An exposed β-strand lying beside the end of a helix poses a mixed chemical problem. The strand offers backbone groups for hydrogen bonding, while the side chains around it range from greasy to charged. The target here was such a site on the sulfur carrier protein ThiS from Thermodesulfobacteriota, and the binder was a nanobody. All structures and outcomes were computed, and no affinity was measured.

Target sequence: MPSIVFNAFGFLQDECRKRNIPYQEARIEVPDGETVSGLLARLGIPEDIVEGVFINGRIMPFSTVLKDNDRVALVPPGTPGPHRFLLGISTCKQRS

Starting nanobody: QVQLQESGGGLVQAGGSLRLSCAVSGSIFSIISMGWYRQAPGKQREFVASILSSGLKYYRDSVKGRFTISRDNAKNTVYLQMNSLKPEDTAVYYCNAFVTTRSSPGRIKTYWGQGTQVTVSS

A model of the two together, with the target as the first chain:
Amino acid sequence: MPSIVFNAFGFLQDECRKRNIPYQEARIEVPDGETVSGLLARLGIPEDIVEGVFINGRIMPFSTVLKDNDRVALVPPGTPGPHRFLLGISTCKQRS
Amino acid sequence: QVQLQESGGGLVQAGGSLRLSCAVSGSIFSIISMGWYRQAPGKQREFVASILSSGLKYYRDSVKGRFTISRDNAKNTVYLQMNSLKPEDTAVYYCNAFVTTRSSPGRIKTYWGQGTQVTVSS
């Protein structure tokens, strides 16, 4: 069963907090073949409040199938400029 | 440790009804969602229904209007009321729980029941 590392940013942290979802380096076990869309549904996070997802430092479609040890970061709408997407979890951990 | 105990499966004629139950026990901090999956012989396990802690419900399209998921929070038990059953609903039904535990508060774990057989004869 795949296990991913999850982070949420901005107001998505508040959304996670009220759902009792850990959102800082949280390890989440998912079924084989689970997509980002499936994960959001299981967490109860509406897709329309998530501007994008980074997987291992790259912006990816919500249809992407999650793999073991994927680093998944959720970014909310209204995040200024594309540079904020690049400053998430991926730049701190992905390329080294 | 978290355990899921399923019950309520059996043999029923087409058009009939069954009610599945799944009780969750163990060291649980929070239940994020609970649900049901099913697996017919030679097929992949497929999503059937889920219920979030908020009470929000999701259904596979083919069961919408016939199946109802519900939850008794006092008993940590989820139910699947299955009405108007068809032979294509024949499968092993698995309870699923998406939870955080007190021993691993920074993790969300997925637990599965052992499965309960539902057989719908024509």

Residues are numbered sequentially along each chain, not by an antibody scheme. The site comprised the target's strand from E25 to E29, the loop residues just before it, and the helix end at A41 to L43. The nanobody's CDR3 ran along the strand, while CDR1 and CDR2 met the neighboring loops and helix. Each round changed one nanobody residue in the baseline, the best design up to that point.

Round 1 tried F98D in CDR3, and predicted affinity fell sharply. The phenylalanine had rested against the target's I28, L39, R42 and L43, whereas the variant could not be placed reliably. Aspartate might seem a partner for R42, but it probably brought a charge into a largely hydrophobic patch while removing the ring that covered it.

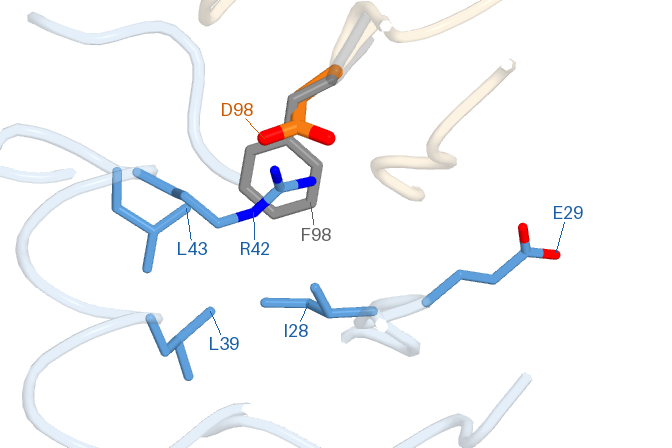
F98D, laid onto the earlier pose, is shown near target I28, L39, R42 and L43, with the old side chain gray, the new one orange and target residues blue. Dashes in these pictures mark polar contacts in a single prediction; the description keeps to bonds found in a majority of the models.

In round 2, I32R in CDR1 ranked lower. Isoleucine had made a nonpolar contact with the target's L43, and arginine left the binding pose uncertain. A long cation was plausibly a poor match for a leucine flanked by the target's own R19 and R42.

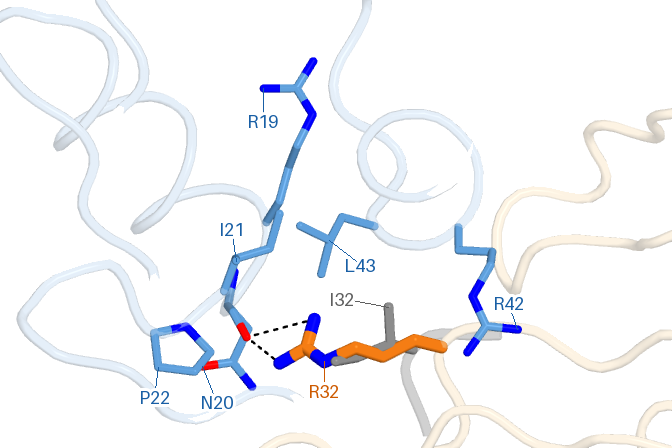
I32R is shown with target R19, I21, R42 and L43.

With T110Q in round 3, predicted binding was much weaker. This CDR3 threonine had touched the target's M1 and hydrogen-bonded to R42 and E29, the latter partly through backbone. No dependable pose emerged with glutamine. Although also polar, it is longer and lacks the β-branch that favors an extended backbone, so it may have fitted poorly along the strand.

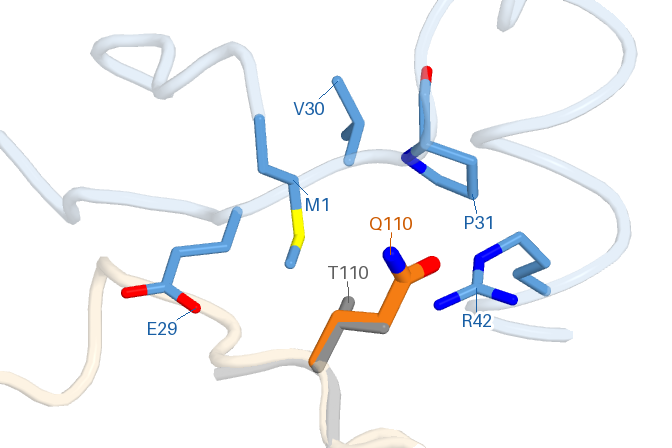
T110Q, laid onto the earlier pose, is shown beside target M1, E29 and R42.

Round 4 made L52G in CDR2, which was far inferior by the score. Leucine had leaned on the target's G44, just past the helix, and without it the complex was poorly defined. Glycine offers no side chain to cover that surface and may also have loosened CDR2.

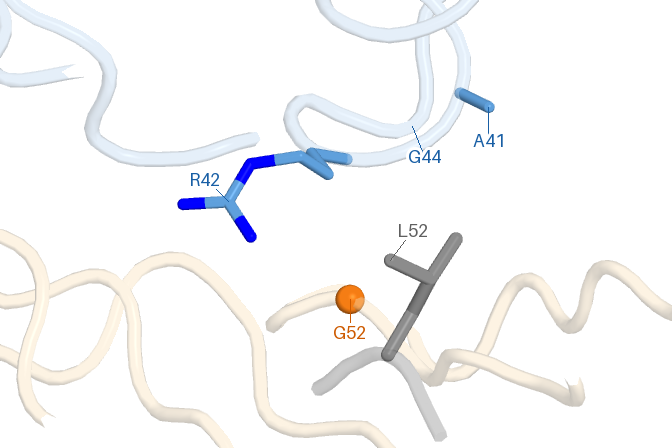
L52G is shown facing target A41, R42 and G44.

Round 5 tested I108M in CDR3, and it ranked far lower. Isoleucine had packed against the target's P22 and I28 while its backbone paired with R27 and E29. Methionine gave no trustworthy arrangement. Hydrophobicity alone was evidently not enough, and a flexible, unbranched chain may have seated this segment less well.

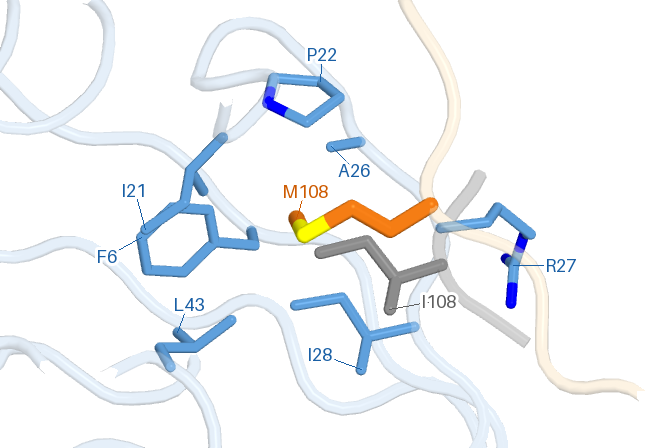
I108M is shown among target I21, P22, R27, I28 and L43.

G106T, the CDR3 change in round 6, was expected to hurt binding. Glycine had formed a backbone-to-backbone hydrogen bond with the target's R27, but with threonine the model settled on no clear pose. Branching so close to the main chain may have restricted the shape that the loop needed.

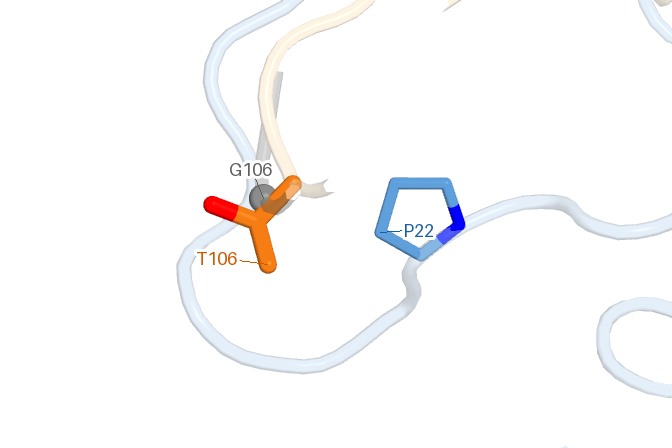
G106T is shown near target P22.

Round 7 tried G106N, and predicted affinity rose greatly. Asparagine retained the backbone bond to the target's R27, packed against A26 and added hydrogen bonds to the backbone of Q24 and E25. Its short amide apparently reached groups that glycine could not, and it did so without threonine's β-branch. Elsewhere, nanobody S33 lost its bond to the backbone of target R42. G106N was carried into the baseline.

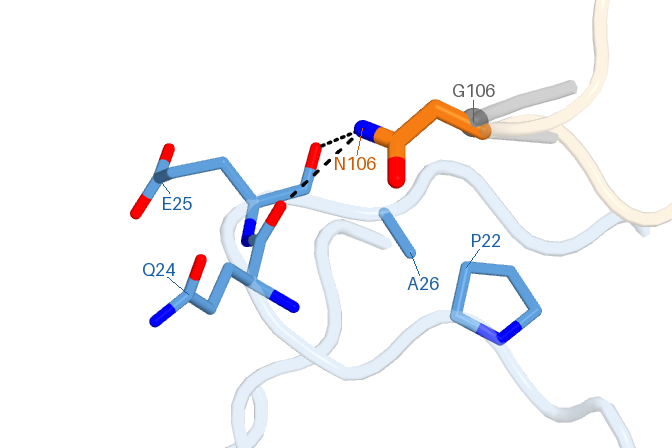
G106N is shown with target P22, Q24, E25 and A26.

In round 8, F98R made predicted binding far weaker. The baseline's ring lay against the target's I28, R42 and L43, and the arginine variant had no convincing pose. Repulsion from R42 may have contributed, but since aspartate had also fared badly, loss of the nonpolar ring was the likelier common cause.

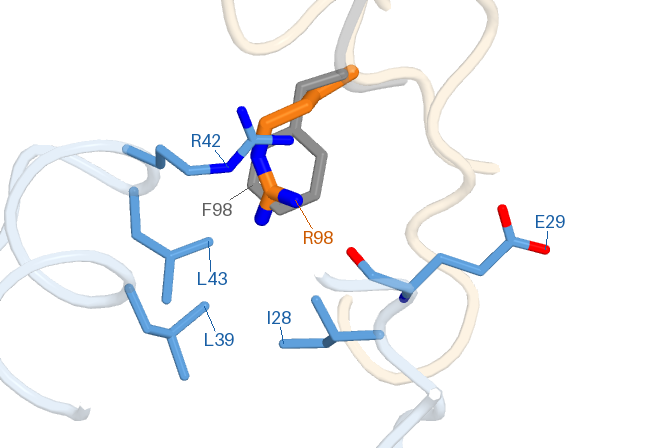
F98R, laid onto the earlier pose, is shown near target I28, R42 and L43.

N106F, in round 9, ranked far below the baseline. Phenylalanine only grazed the target's P22, A26 and R27. The bonds to Q24 and E25 disappeared, as did the backbone pairing with R27. A bulky ring cannot replace an amide's hydrogen bonds, and it seemingly disturbed even the pairing that glycine had managed.

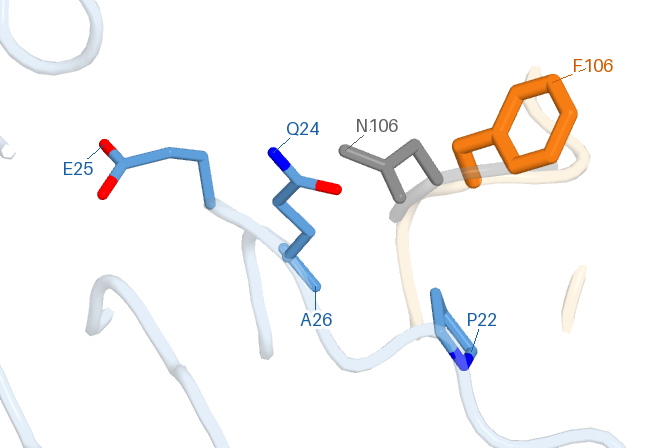
N106F is shown with target P22, Q24, E25 and A26.

Round 10 removed a side chain with F98G, and predicted affinity dropped steeply. Where phenylalanine had met the target's I28, R42 and L43, glycine made no lasting contact. Nanobody S30 also stopped packing against target N20, and nanobody T100 against target P22. No charge had been introduced, which suggested that the ring itself mattered and helped position its neighbors.

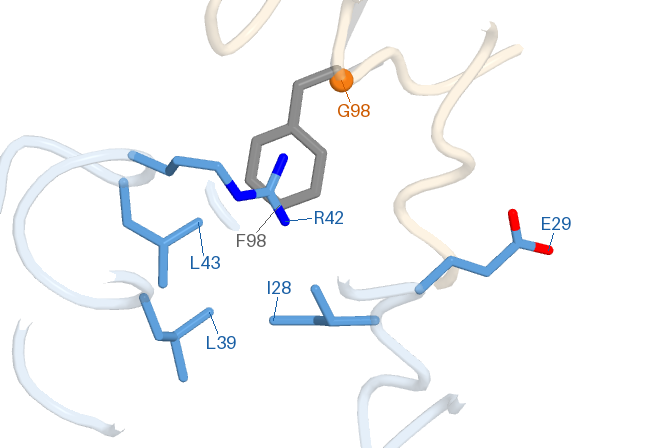
F98G is shown opposite target I28, L39, R42 and L43.

The change in round 11 was I32F, which proved much inferior by the score. Isoleucine's contact with the target's L43 gave way to an unresolved pose. Phenylalanine is hydrophobic too, so shape was the probable difficulty. Taken with the arginine result, this pointed to a space that suited a compact aliphatic group.

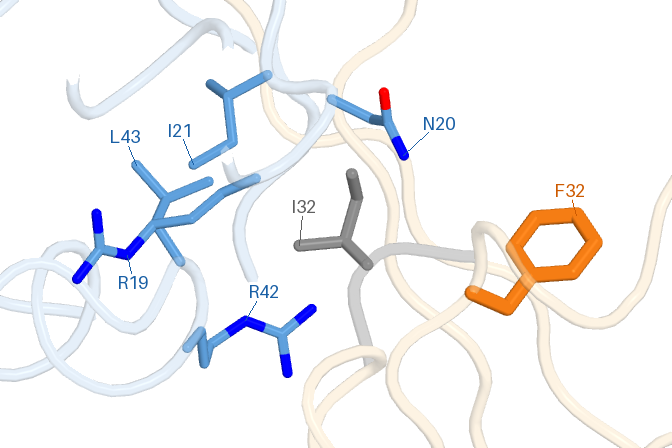
I32F, laid onto the earlier pose, is shown near target N20, I21 and L43.

Round 12 introduced I108L, which was expected to help binding. Leucine kept the backbone pairing with the target's R27 and E29 and the packing against I28, although it gave up the contact with P22. The contacts therefore did not explain the gain. Leucine branches one carbon farther out than isoleucine and may have fitted more comfortably, while remaining more compact than methionine. I108L joined G106N in the baseline.

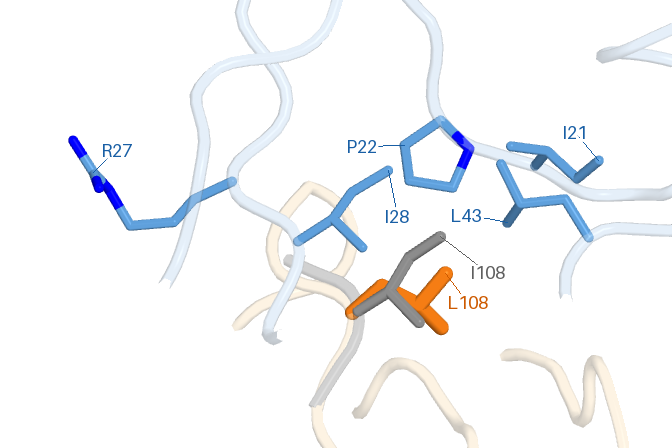
I108L is shown among target I21, P22, R27, I28 and L43.

For F98L in round 13, predicted binding was much weaker. Leucine still reached the target's R42 but no longer I28 or L43. Nanobody N96 gained a hydrogen bond to target R42, and nanobody L108 and T110 picked up contacts with target P22 and M1, respectively. Meanwhile, nanobody S30 lost its bond to the backbone of target N20, and nanobody T100 lost target P22. The smaller side chain apparently could not span the patch, and the scattered gains did not compensate.

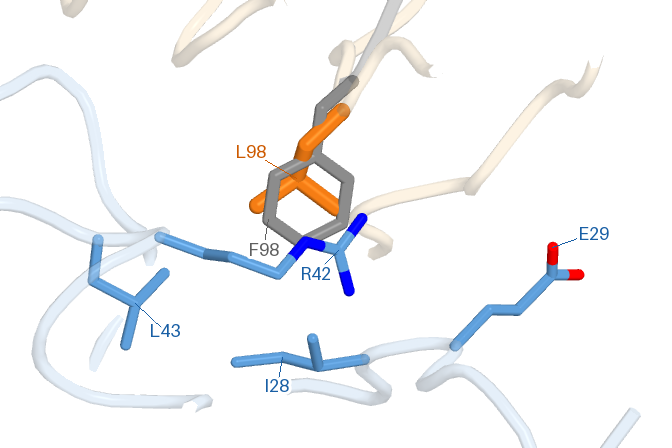
F98L is shown with target I28, E29, R42 and L43.

Round 14 tested Y58F in CDR2, and it ranked far lower. Tyrosine had only brushed the target's A41, yet deleting its hydroxyl left the complex without a reliable pose. So slight a contact did not account for the result, though the hydroxyl might have had a role within the nanobody.

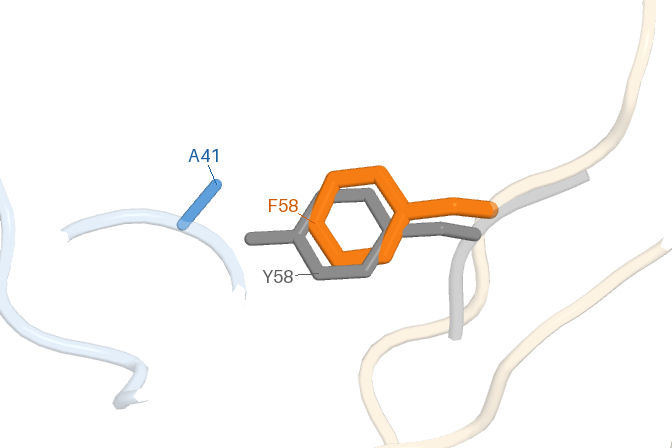
Y58F is shown beside target A41.

Round 15 applied T110Q to the updated baseline, and predicted affinity again fell a long way. Threonine's only clear contact was now a backbone hydrogen bond to the target's E29, and glutamine once more gave an indeterminate pose. Since glutamine has the same backbone groups, the repeat suggested that threonine's shape mattered more than its earlier bond to R42.

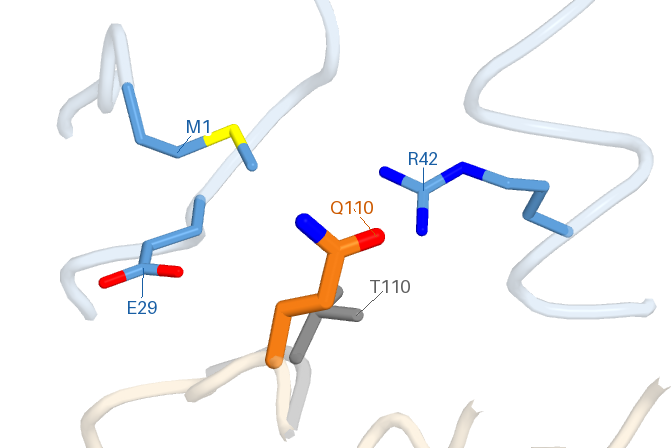
T110Q, laid onto the earlier pose, is shown with target M1, E29 and R42.

In round 16, L52T was far inferior by the score. Leucine now only skimmed the target from A41 to G44, whereas threonine packed against G44. Nanobody L56 also reached G44, nanobody S33 regained its bond to the backbone of target R42, and nanobody R107 formed a salt bridge with target E29. Only the bond from nanobody S30 to the backbone of target N20 was lost, so the contacts offered little explanation. As with glycine, leucine's bulk may have been missed in shaping CDR2.

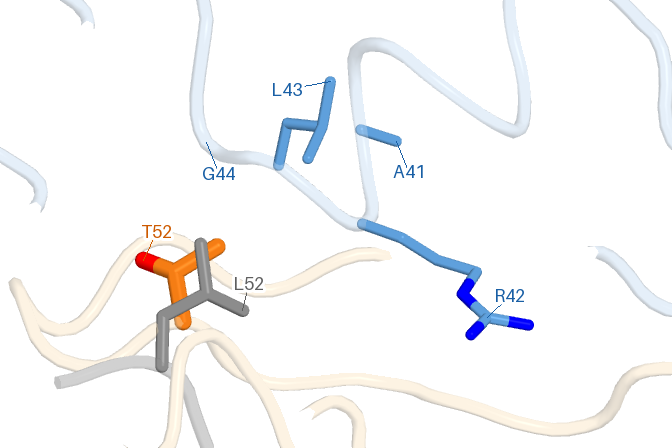
L52T is shown facing target A41, R42, L43 and G44.

The best design overall carried G106N/I108L. It ranked far higher than the start, and its interface was predicted with confidence.

Final nanobody: QVQLQESGGGLVQAGGSLRLSCAVSGSIFSIISMGWYRQAPGKQREFVASILSSGLKYYRDSVKGRFTISRDNAKNTVYLQMNSLKPEDTAVYYCNAFVTTRSSPNRLKTYWGQGTQVTVSS

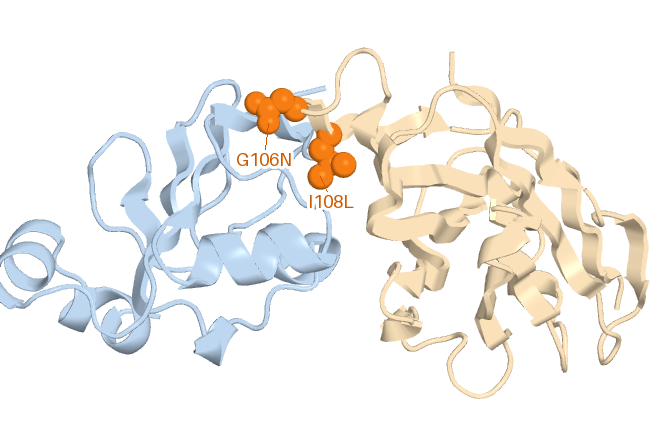
The whole final complex is shown with the target pale blue, the nanobody pale orange and the side chains that differ from the start as orange spheres.

The predictions favored a binder that paired CDR3 with the target's strand and covered the adjacent hydrophobic patch. Along the strand, they preferred asparagine at nanobody position 106 to reach the backbone of target Q24 and E25, leucine at 108 against target I28, and threonine at 110 beside target E29. Over the patch, they preferred the ring of nanobody F98 across target I28, R42 and L43, and the compact nanobody I32 against target I21 and L43. Nanobody L52 and Y58 were best retained despite their faint contacts.

The changes to avoid, by the same predictions, were charged or smaller residues at 98, longer or bulkier ones at 32, threonine or a large ring at 106, flexible unbranched chains at 108 and 110, a smaller residue at 52, and loss of the hydroxyl at 58. Side-chain shape and well-placed hydrogen bonds appeared to matter more than simply adding contacts.